# A helical minibinder against Duganella ParE

The starting design was a 66-residue helical minibinder, modelled with its first and third helices lying against the target, the plasmid stabilization system protein ParE from Duganella.

Target sequence: MARIELMPEALDDLDRIVNHLVQSKAVNIPKKIAEIQQAISVLQTSPRIGHAISNDKRELLIGQRRHGYVAVYSYLADIDCVFVLTIQSQRQQR

Starting binder: MSEEERLVRELEEAARIFIELAERFAGSAGSRAASSRERLRLYRRYALRWFRRLGLDHRFERFFAQ

Predicted starting complex, target first:
């Protein structure tokens, strides 16, 4: 199974996501975080499941279209490691 | 149950999941913290800010004061 490393920017992105949900008084905040955790965990067994957006970056769609997230990651096959670079809300997407 | 109590419960569970996720996947690569204790303290500080934003930081201290 591949190793997963959340980069500092991705950890800060998770913090921002929770802050937004708190400020909007969203329900089921723990469920949203658990969805992100589960999606990232899939990369341990399927590191190439995300859509390739460049030679070294992939996108993983998480959750529902309007209320979901996108994780951008790199997979380095030589060391069997996934580096999660950012996690962004899809609400700002068209 | 009151709206505040419900929100506190949601934040406590969110904090638990966030800390587990960070300990599992945010290893030493992106952190200056050297030990498990120092990393846990960092991750708890993230969660503390969520509680503070709502004026509920006194509830956070009870949650993590064990």
């Amino acid at each position: 199974m591949a190793r997963i490393e959340l980069m500092p920017e991705a950890l800060d992105d998770l913090d921002r996501i929770v802050n937004h949900l708190v400020q909007s008084k969203a329900v089921n905040i723990p469920k949203k975080i658990a969805e992100i955790q589960q999606a990232i965990s899939v990369l341990q067994t399927s590191p190439r499941i995300g859509h390739a957006i460049s030679n070294d970056k992939r996108e993983l769609l998480i959750g529902q279209r309007r209320h979901g997230y996108v994780a951008v990651y790199s997979y380095l096959a030589d060391i069997d490691c996934v580096f999660v670079l950012t996690i962004q809300s899809q609400r700002q997407q068209r | 149950m009151s709206e505040e109590e419900r929100l506190v419960r949601e934040l406590e569970e969110a904090a638990r999941i966030f800390i587990e996720l960070a300990e599992r996947f945010a290893g030493s690569a992106g952190s200056r913290a050297a030990s498990s204790r120092e990393r846990l303290r960092l991750y708890r500080r993230y969660a503390l800010r969520w509680f503070r934003r709502l004026g509920l930081d006194h509830r956070f201290e009870r949650f993590f004061a064990q």

Binder helix 1 laid A14, I17, F18 and L21 across target L11, L14, P30, I33, A34 and Q37. At its end, binder F25 made a backbone hydrogen bond with target L6. From helix 3, binder Y46, W50 and R53 hydrogen-bonded to target D12, D15 and N19, respectively.

All structures and binding effects described here were predicted by computation, not measured. Each mutant was built on and compared with the template, meaning the best design up to that point. Residues are the binder's unless marked as the target's.

## Helix 1 and the polar contacts of helix 3

The first mutant combined L21F, F25L and R53E. L21 had packed on target L14 and Q37, F25 on target I4, I40 and S41, and R53 had touched target N19 and Q23. The binder ended up with weaker predicted binding. F21 reached target L6, Q37 and I40, and E53 hydrogen-bonded to target Q23, but L25 kept only target I4. Losing the ring's packing and the backbone bond at position 25 may have outweighed the gains.

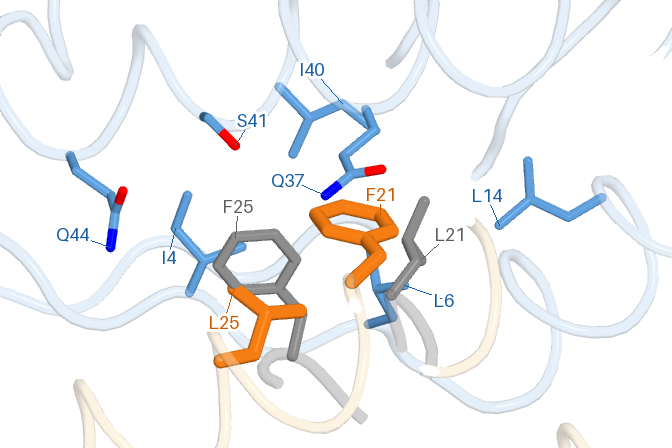
F25L and L21F near target I4, L6, Q37 and I40, with old side chains gray, new ones orange and target residues blue. In every panel, a dashed line is a polar contact in that particular model; only those that persist from model to model count as bonds in the text.

Next came L11M, I17R and R53P. L11 had grazed target V22, I17 had rested on target P30, I33 and A34, and R53 had hydrogen-bonded to target N19. The modelled interaction was far weaker than the template's, with no reliable pose. Arginine on a nonpolar patch and proline within a helix were both plausible causes.

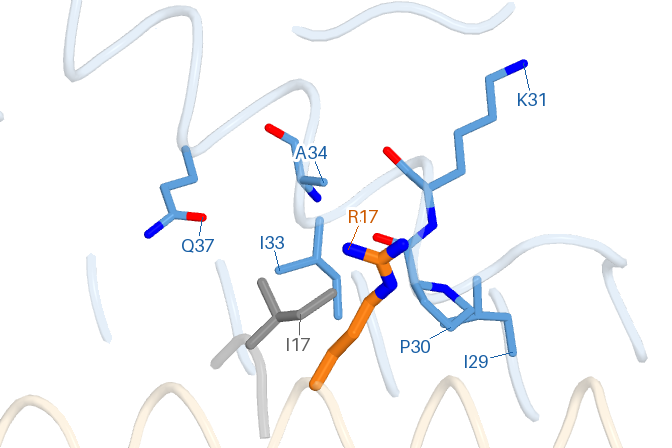
I17R, laid onto the template's pose, near target P30, I33 and A34.

E10Q, S28A and R53Q followed. E10 had hydrogen-bonded to the backbone of target N28 and I29, S28 had no steady contact, and R53 had reached target N19 and Q23. The predicted hold tightened, and this mutant became the template. Q10 bonded to the backbone of target V27 and I29, Q53 packed on target N19, and A28 stayed clear. An amide can donate to backbone carbonyls where a carboxylate cannot, which may have helped, although no mutation was tested alone.

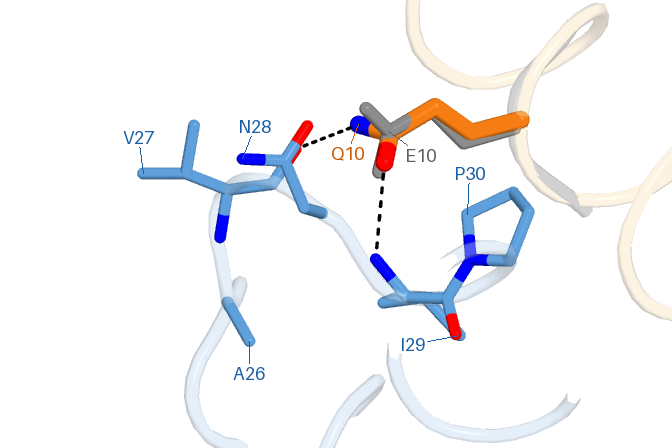
E10Q beside target V27, N28, I29 and P30.

R24M, Q53R and L54Q altered a faint contact with target Q37, S41 and Q44, the packing on target N19, and the packing on target V22, respectively. This sequence was predicted to bind far more loosely, and its placement was uncertain. Arginine at 53 had been accommodated in the starting design, so I would sooner suspect the other changes, particularly a polar glutamine facing valine.

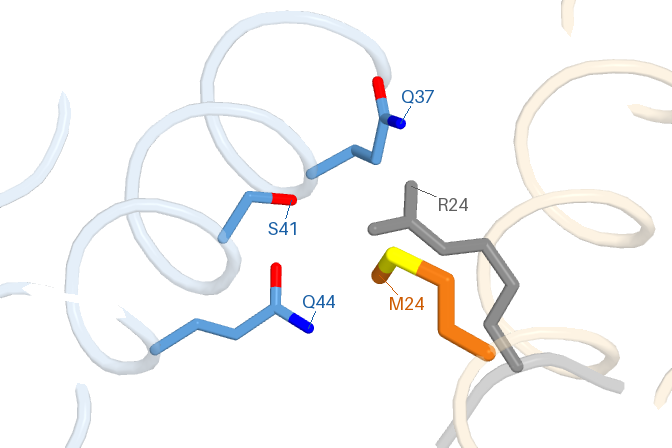
R24M near target Q37, S41 and Q44.

## The middle of helix 1

Another mutant carried L11A, F18Y and Q53F. L11 had brushed target V22, F18 had packed on target L11, L14 and D15, and Q53 had lain on target N19. Computed binding came out much worse, and no dependable pose emerged. Tyrosine may have pushed a hydroxyl into a largely nonpolar contact, though the other mutations could equally have been responsible.

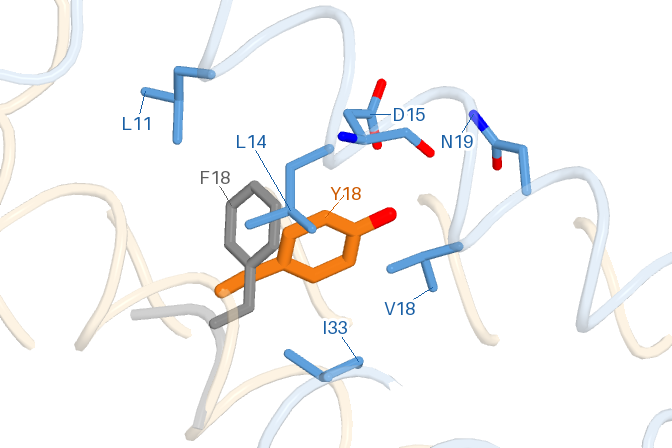
F18Y, superposed on the template's pose, near target L11, L14 and D15.

With L11V, I17M and E20A, the residues replaced had been skimming target V22, covering target P30, I33 and A34, and just reaching target Q37, respectively. The predicted interaction fell far below the template's. Yet V11 packed on target V22, M17 kept the isoleucine's partners, and A20 gave up only a marginal contact. The contacts did not explain so large a drop.

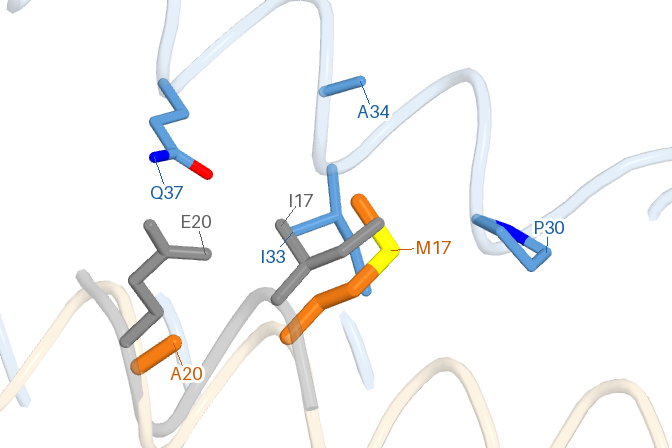
I17M and E20A near target P30, I33, A34 and Q37.

E13Y, F18M and E20H came next. E13 had lain against target P30, F18 against target L11, L14 and D15, and E20 at the fringe of target Q37. The modelled grip was much looser, with no convincing arrangement of the chains. Flexible methionine may have been a poor substitute for a rigid, flat ring.

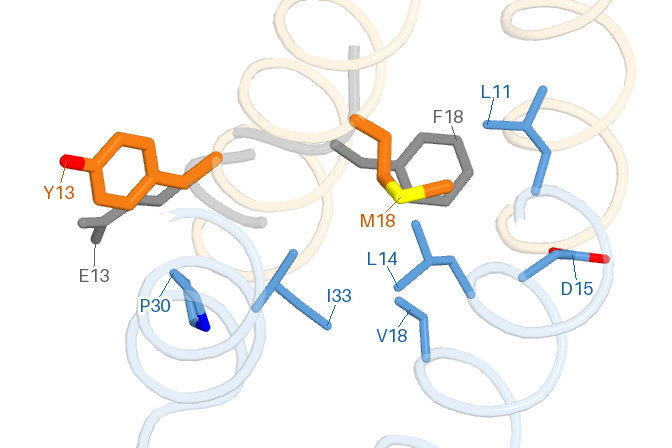
F18M and E13Y near target L11, L14, D15 and P30.

F18V and E20T changed the same ring and the same light contact with target Q37. This sequence was also expected to bind far more loosely and could not be placed reliably. Both new residues were β-branched, which helices tend to disfavor. Every replacement of F18 had now accompanied a large loss, suggesting a need for phenylalanine itself, although other mutations were always present.

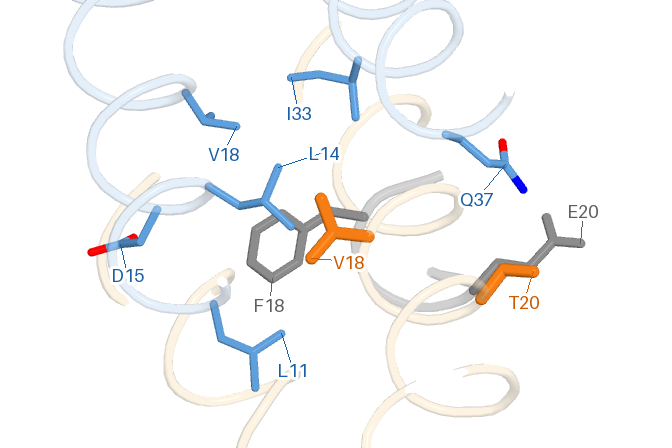
F18V and E20T near target L11, L14, V18 and Q37.

## The flanks of the interface

L7R and F63A, in helices 1 and 4, replaced residues with no steady target contact. The binder ended up with better predicted binding, and both mutations were carried forward. R7 packed on target K25, while A63 made no contact. The pose shifted: Y43, Y46 and W50 gained packing on target L6, D12 and D15, respectively, while Q10 lost its bond to target I29 and F25 its bond to target L6. Since arginine and lysine share a charge, the reseating seemed a likelier explanation than their pairing.

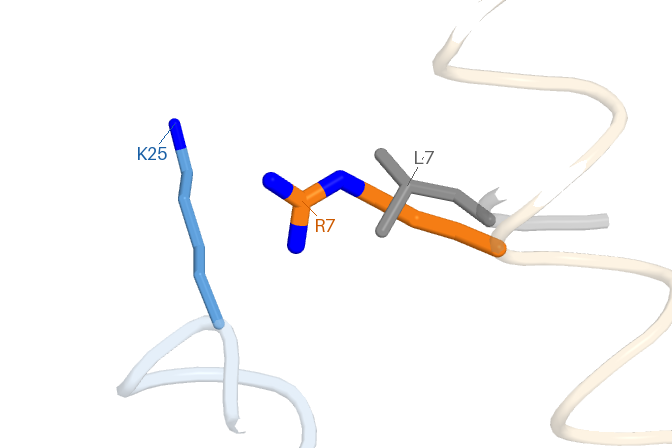
L7R beside target K25.

A26G, Y43L and Y46P were then combined. A26 had grazed target A2, R3 and Q44, Y43 had packed on target L6 and L11, and Y46 had touched target L11 and hydrogen-bonded to target D12. The computed interaction was stronger, making this the new template. G26 lightly touched target E5, L6 and L11, L43 brushed target L11, and P46 packed on target D15.

The binder moved again. F25 recovered its backbone bond to target L6, and I17 packed on target Q37 while E20 hydrogen-bonded to it, although F18 lost packing on target L11 and W50 on target D15. Smaller side chains and a more flexible loop may together have let helix 1 settle better.

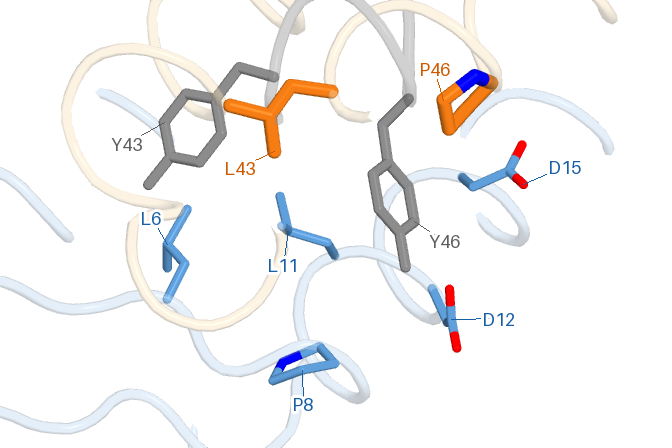
Y46P and Y43L near target L6, L11, D12 and D15.

V8A and G30M changed positions in helices 1 and 2 that had no regular contact with ParE. The predicted hold was far looser. Neither new residue engaged the target; elsewhere, Q53 gained a hydrogen bond to target N19 and E20 lost its bond to target Q37. That exchange hardly accounted for the size of the effect.

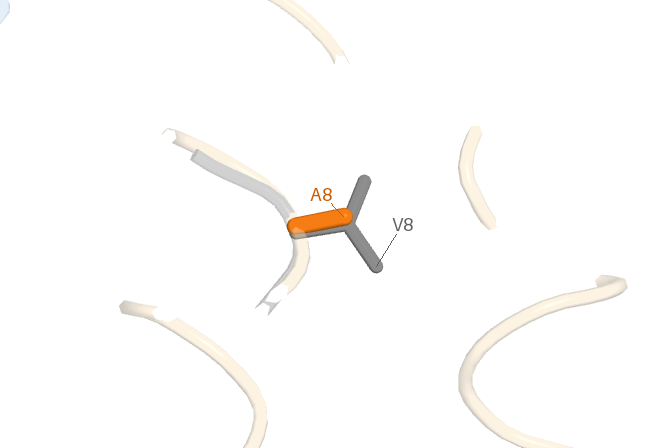
V8A, with no target residue close enough to draw.

E23L, S36E and A47V likewise replaced residues lying off the interface. This sequence bound much more loosely in the prediction. The new side chains also stayed clear, but A14 lost its packing on target P30 and A28 its backbone bond to target E5, while R7 packed on target K25. The mutations may have disturbed how the binder presented its helices.

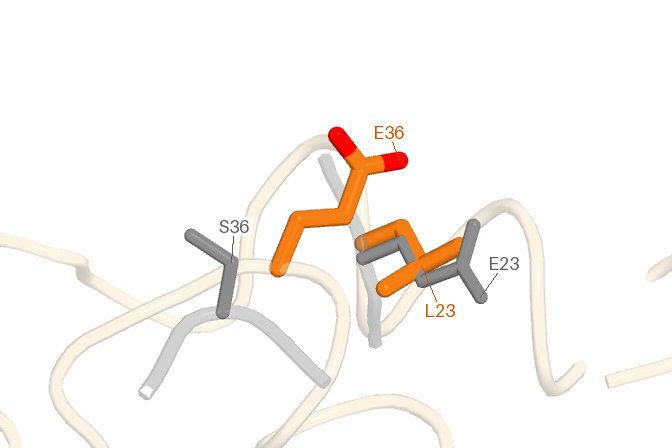
E23L and S36E, with no target residue within drawing range.

## Helix 1 contacts and the surrounding scaffold

E20D and F25Y were conservative changes. E20 had hydrogen-bonded to target Q37, and F25 had packed on target I4, L6 and Q44 alongside its backbone bond. The binder was predicted to bind about as well as before, and the template was retained. D20 kept the bond to target Q37, and Y25 preserved the contacts with target I4 and L6 while hydrogen-bonding to target Q44. Retaining a carboxylate and a ring probably preserved what mattered.

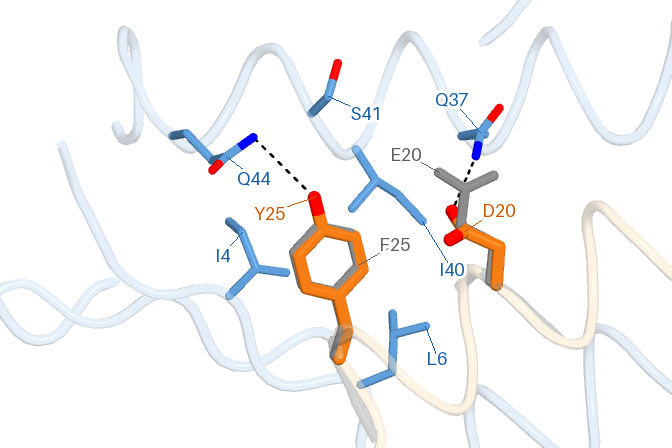
F25Y and E20D near target I4, L6, Q37 and Q44.

L42F and L48R replaced helix 3 leucines that had no steady partner on the target. The modelled interaction roughly matched the template's, so neither was adopted. Both new side chains remained outside the interface, consistent with the lack of effect.

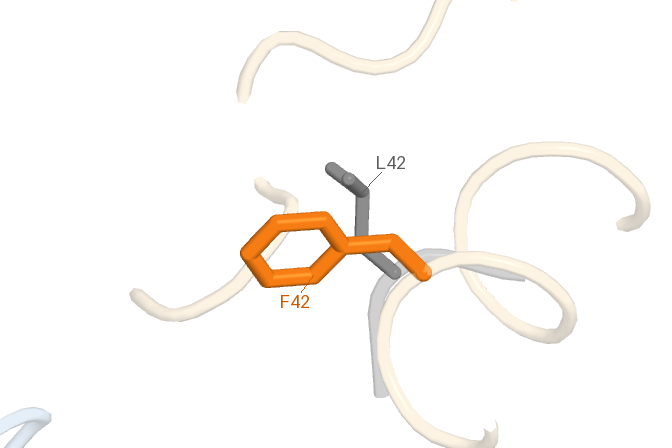
L42F, with no target residue near enough to show.

R7Q and L11F altered light contacts with target K25 and V22, respectively. The computed hold was much looser, and no trustworthy pose was found. Methionine, alanine, valine and phenylalanine at binder position 11 had all now appeared in much weaker mutants. Leucine may have offered a particular fit there despite its slight target contact, but it was never changed alone.

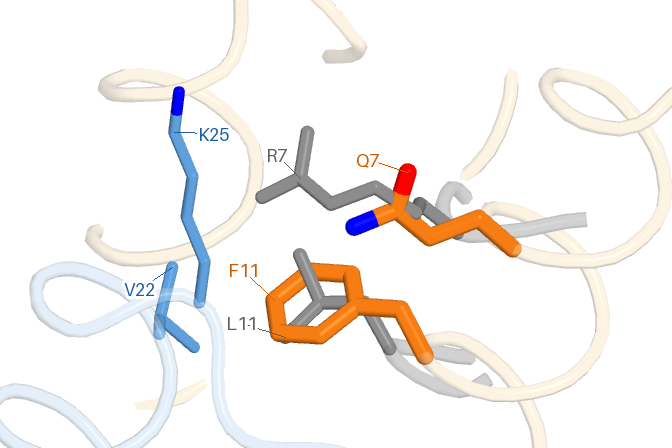
L11F and R7Q near target V22 and K25.

V8A and G30M were then tried with L48R, all at positions without steady target contacts. Predicted tightness was essentially unchanged, and the template stayed. None of the new residues touched the target, though R7 sat near the like-charged target K25. Adding L48R had apparently offset the large loss seen with the pair alone. The contacts did not show why, so I would read that earlier loss cautiously.

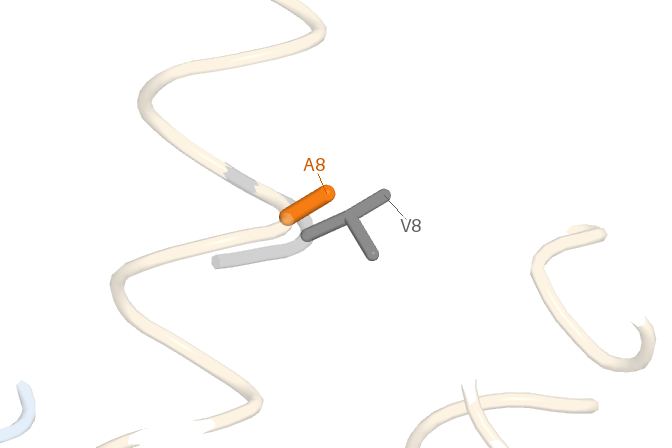
V8A, with no target residue close enough to appear.

E20K and L21E replaced the residues that had, respectively, hydrogen-bonded to and packed on target Q37. The binder ended up far worse in predicted binding, without a credible pose. Reversing one charge and putting another into a packing position probably disrupted this patch.

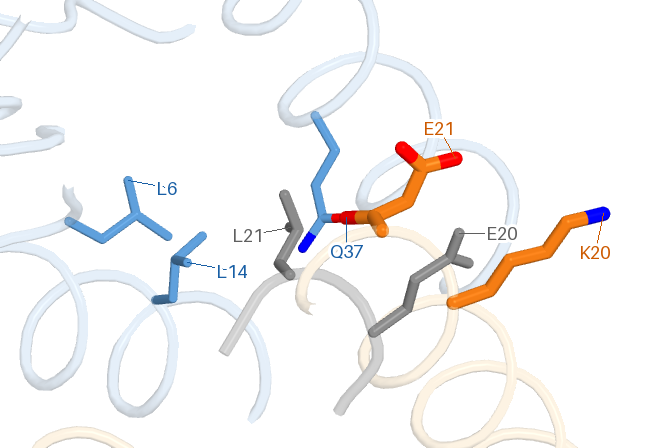
L21E and E20K near target L6, L14 and Q37.

S35T, H58E and A65G changed loop and helix 4 residues that had not engaged the target. The predicted interaction was about equal to the template's, and the mutations were not kept. The replacements also made no steady contact, which probably explained their neutrality.

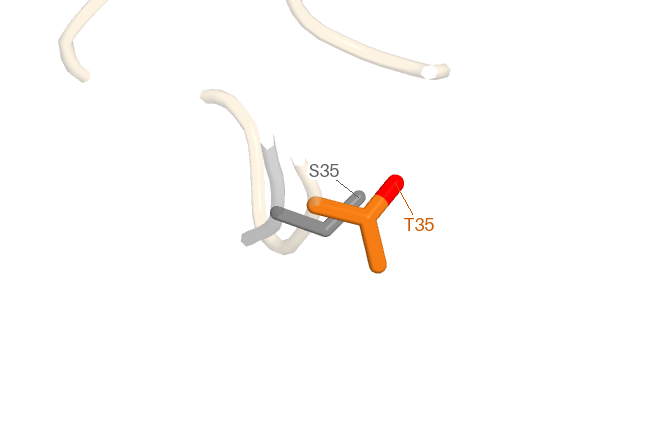
S35T, with no target residue near enough to draw.

## What the ParE surface favors

The best design carried L7R, E10Q, A26G, S28A, Y43L, Y46P, R53Q and F63A. Its predicted binding was far better than the starting design's, and its interface was modelled with confidence.

Final binder: MSEEERRVRQLEEAARIFIELAERFGGAAGSRAASSRERLRLLRRPALRWFRQLGLDHRFERAFAQ

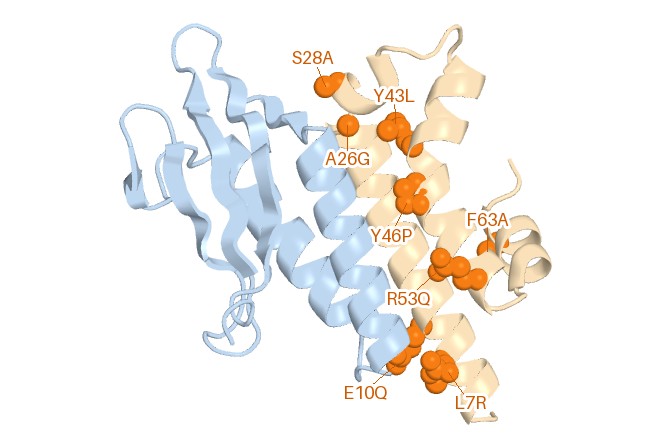
The final complex, with the target pale blue, the binder pale orange and side chains that differ from the start as orange spheres.

The predictions favored a nonpolar stripe along helix 1: A14 and I17 over the target patch around P30, F18 on target L14, and L21 on target Q37. Neutral Q10 and E13 flanked target P30. Position 20 suited a carboxylate, glutamate or aspartate, directed at target Q37, and position 25 suited an aromatic ring on target I4 and L6.

The backbone of F25 bonded to target L6, and those of G27 and A28 to target E5, while A28 and A29 packed on target M7 and P8. On helix 3, P46 packed on target D15, R49 formed a salt bridge with it and W50 a hydrogen bond. W50 and L54 also covered target V18 and V22.

The predictions argued against replacing binder L11 or F18, putting charge at 17 or 21, losing the acid at 20 or the ring at 25, and making 54 polar. These cautions came from combined mutations, so they implicated positions without isolating them. Changes away from the interface also needed checking, since they accompanied both gains and losses in predicted binding.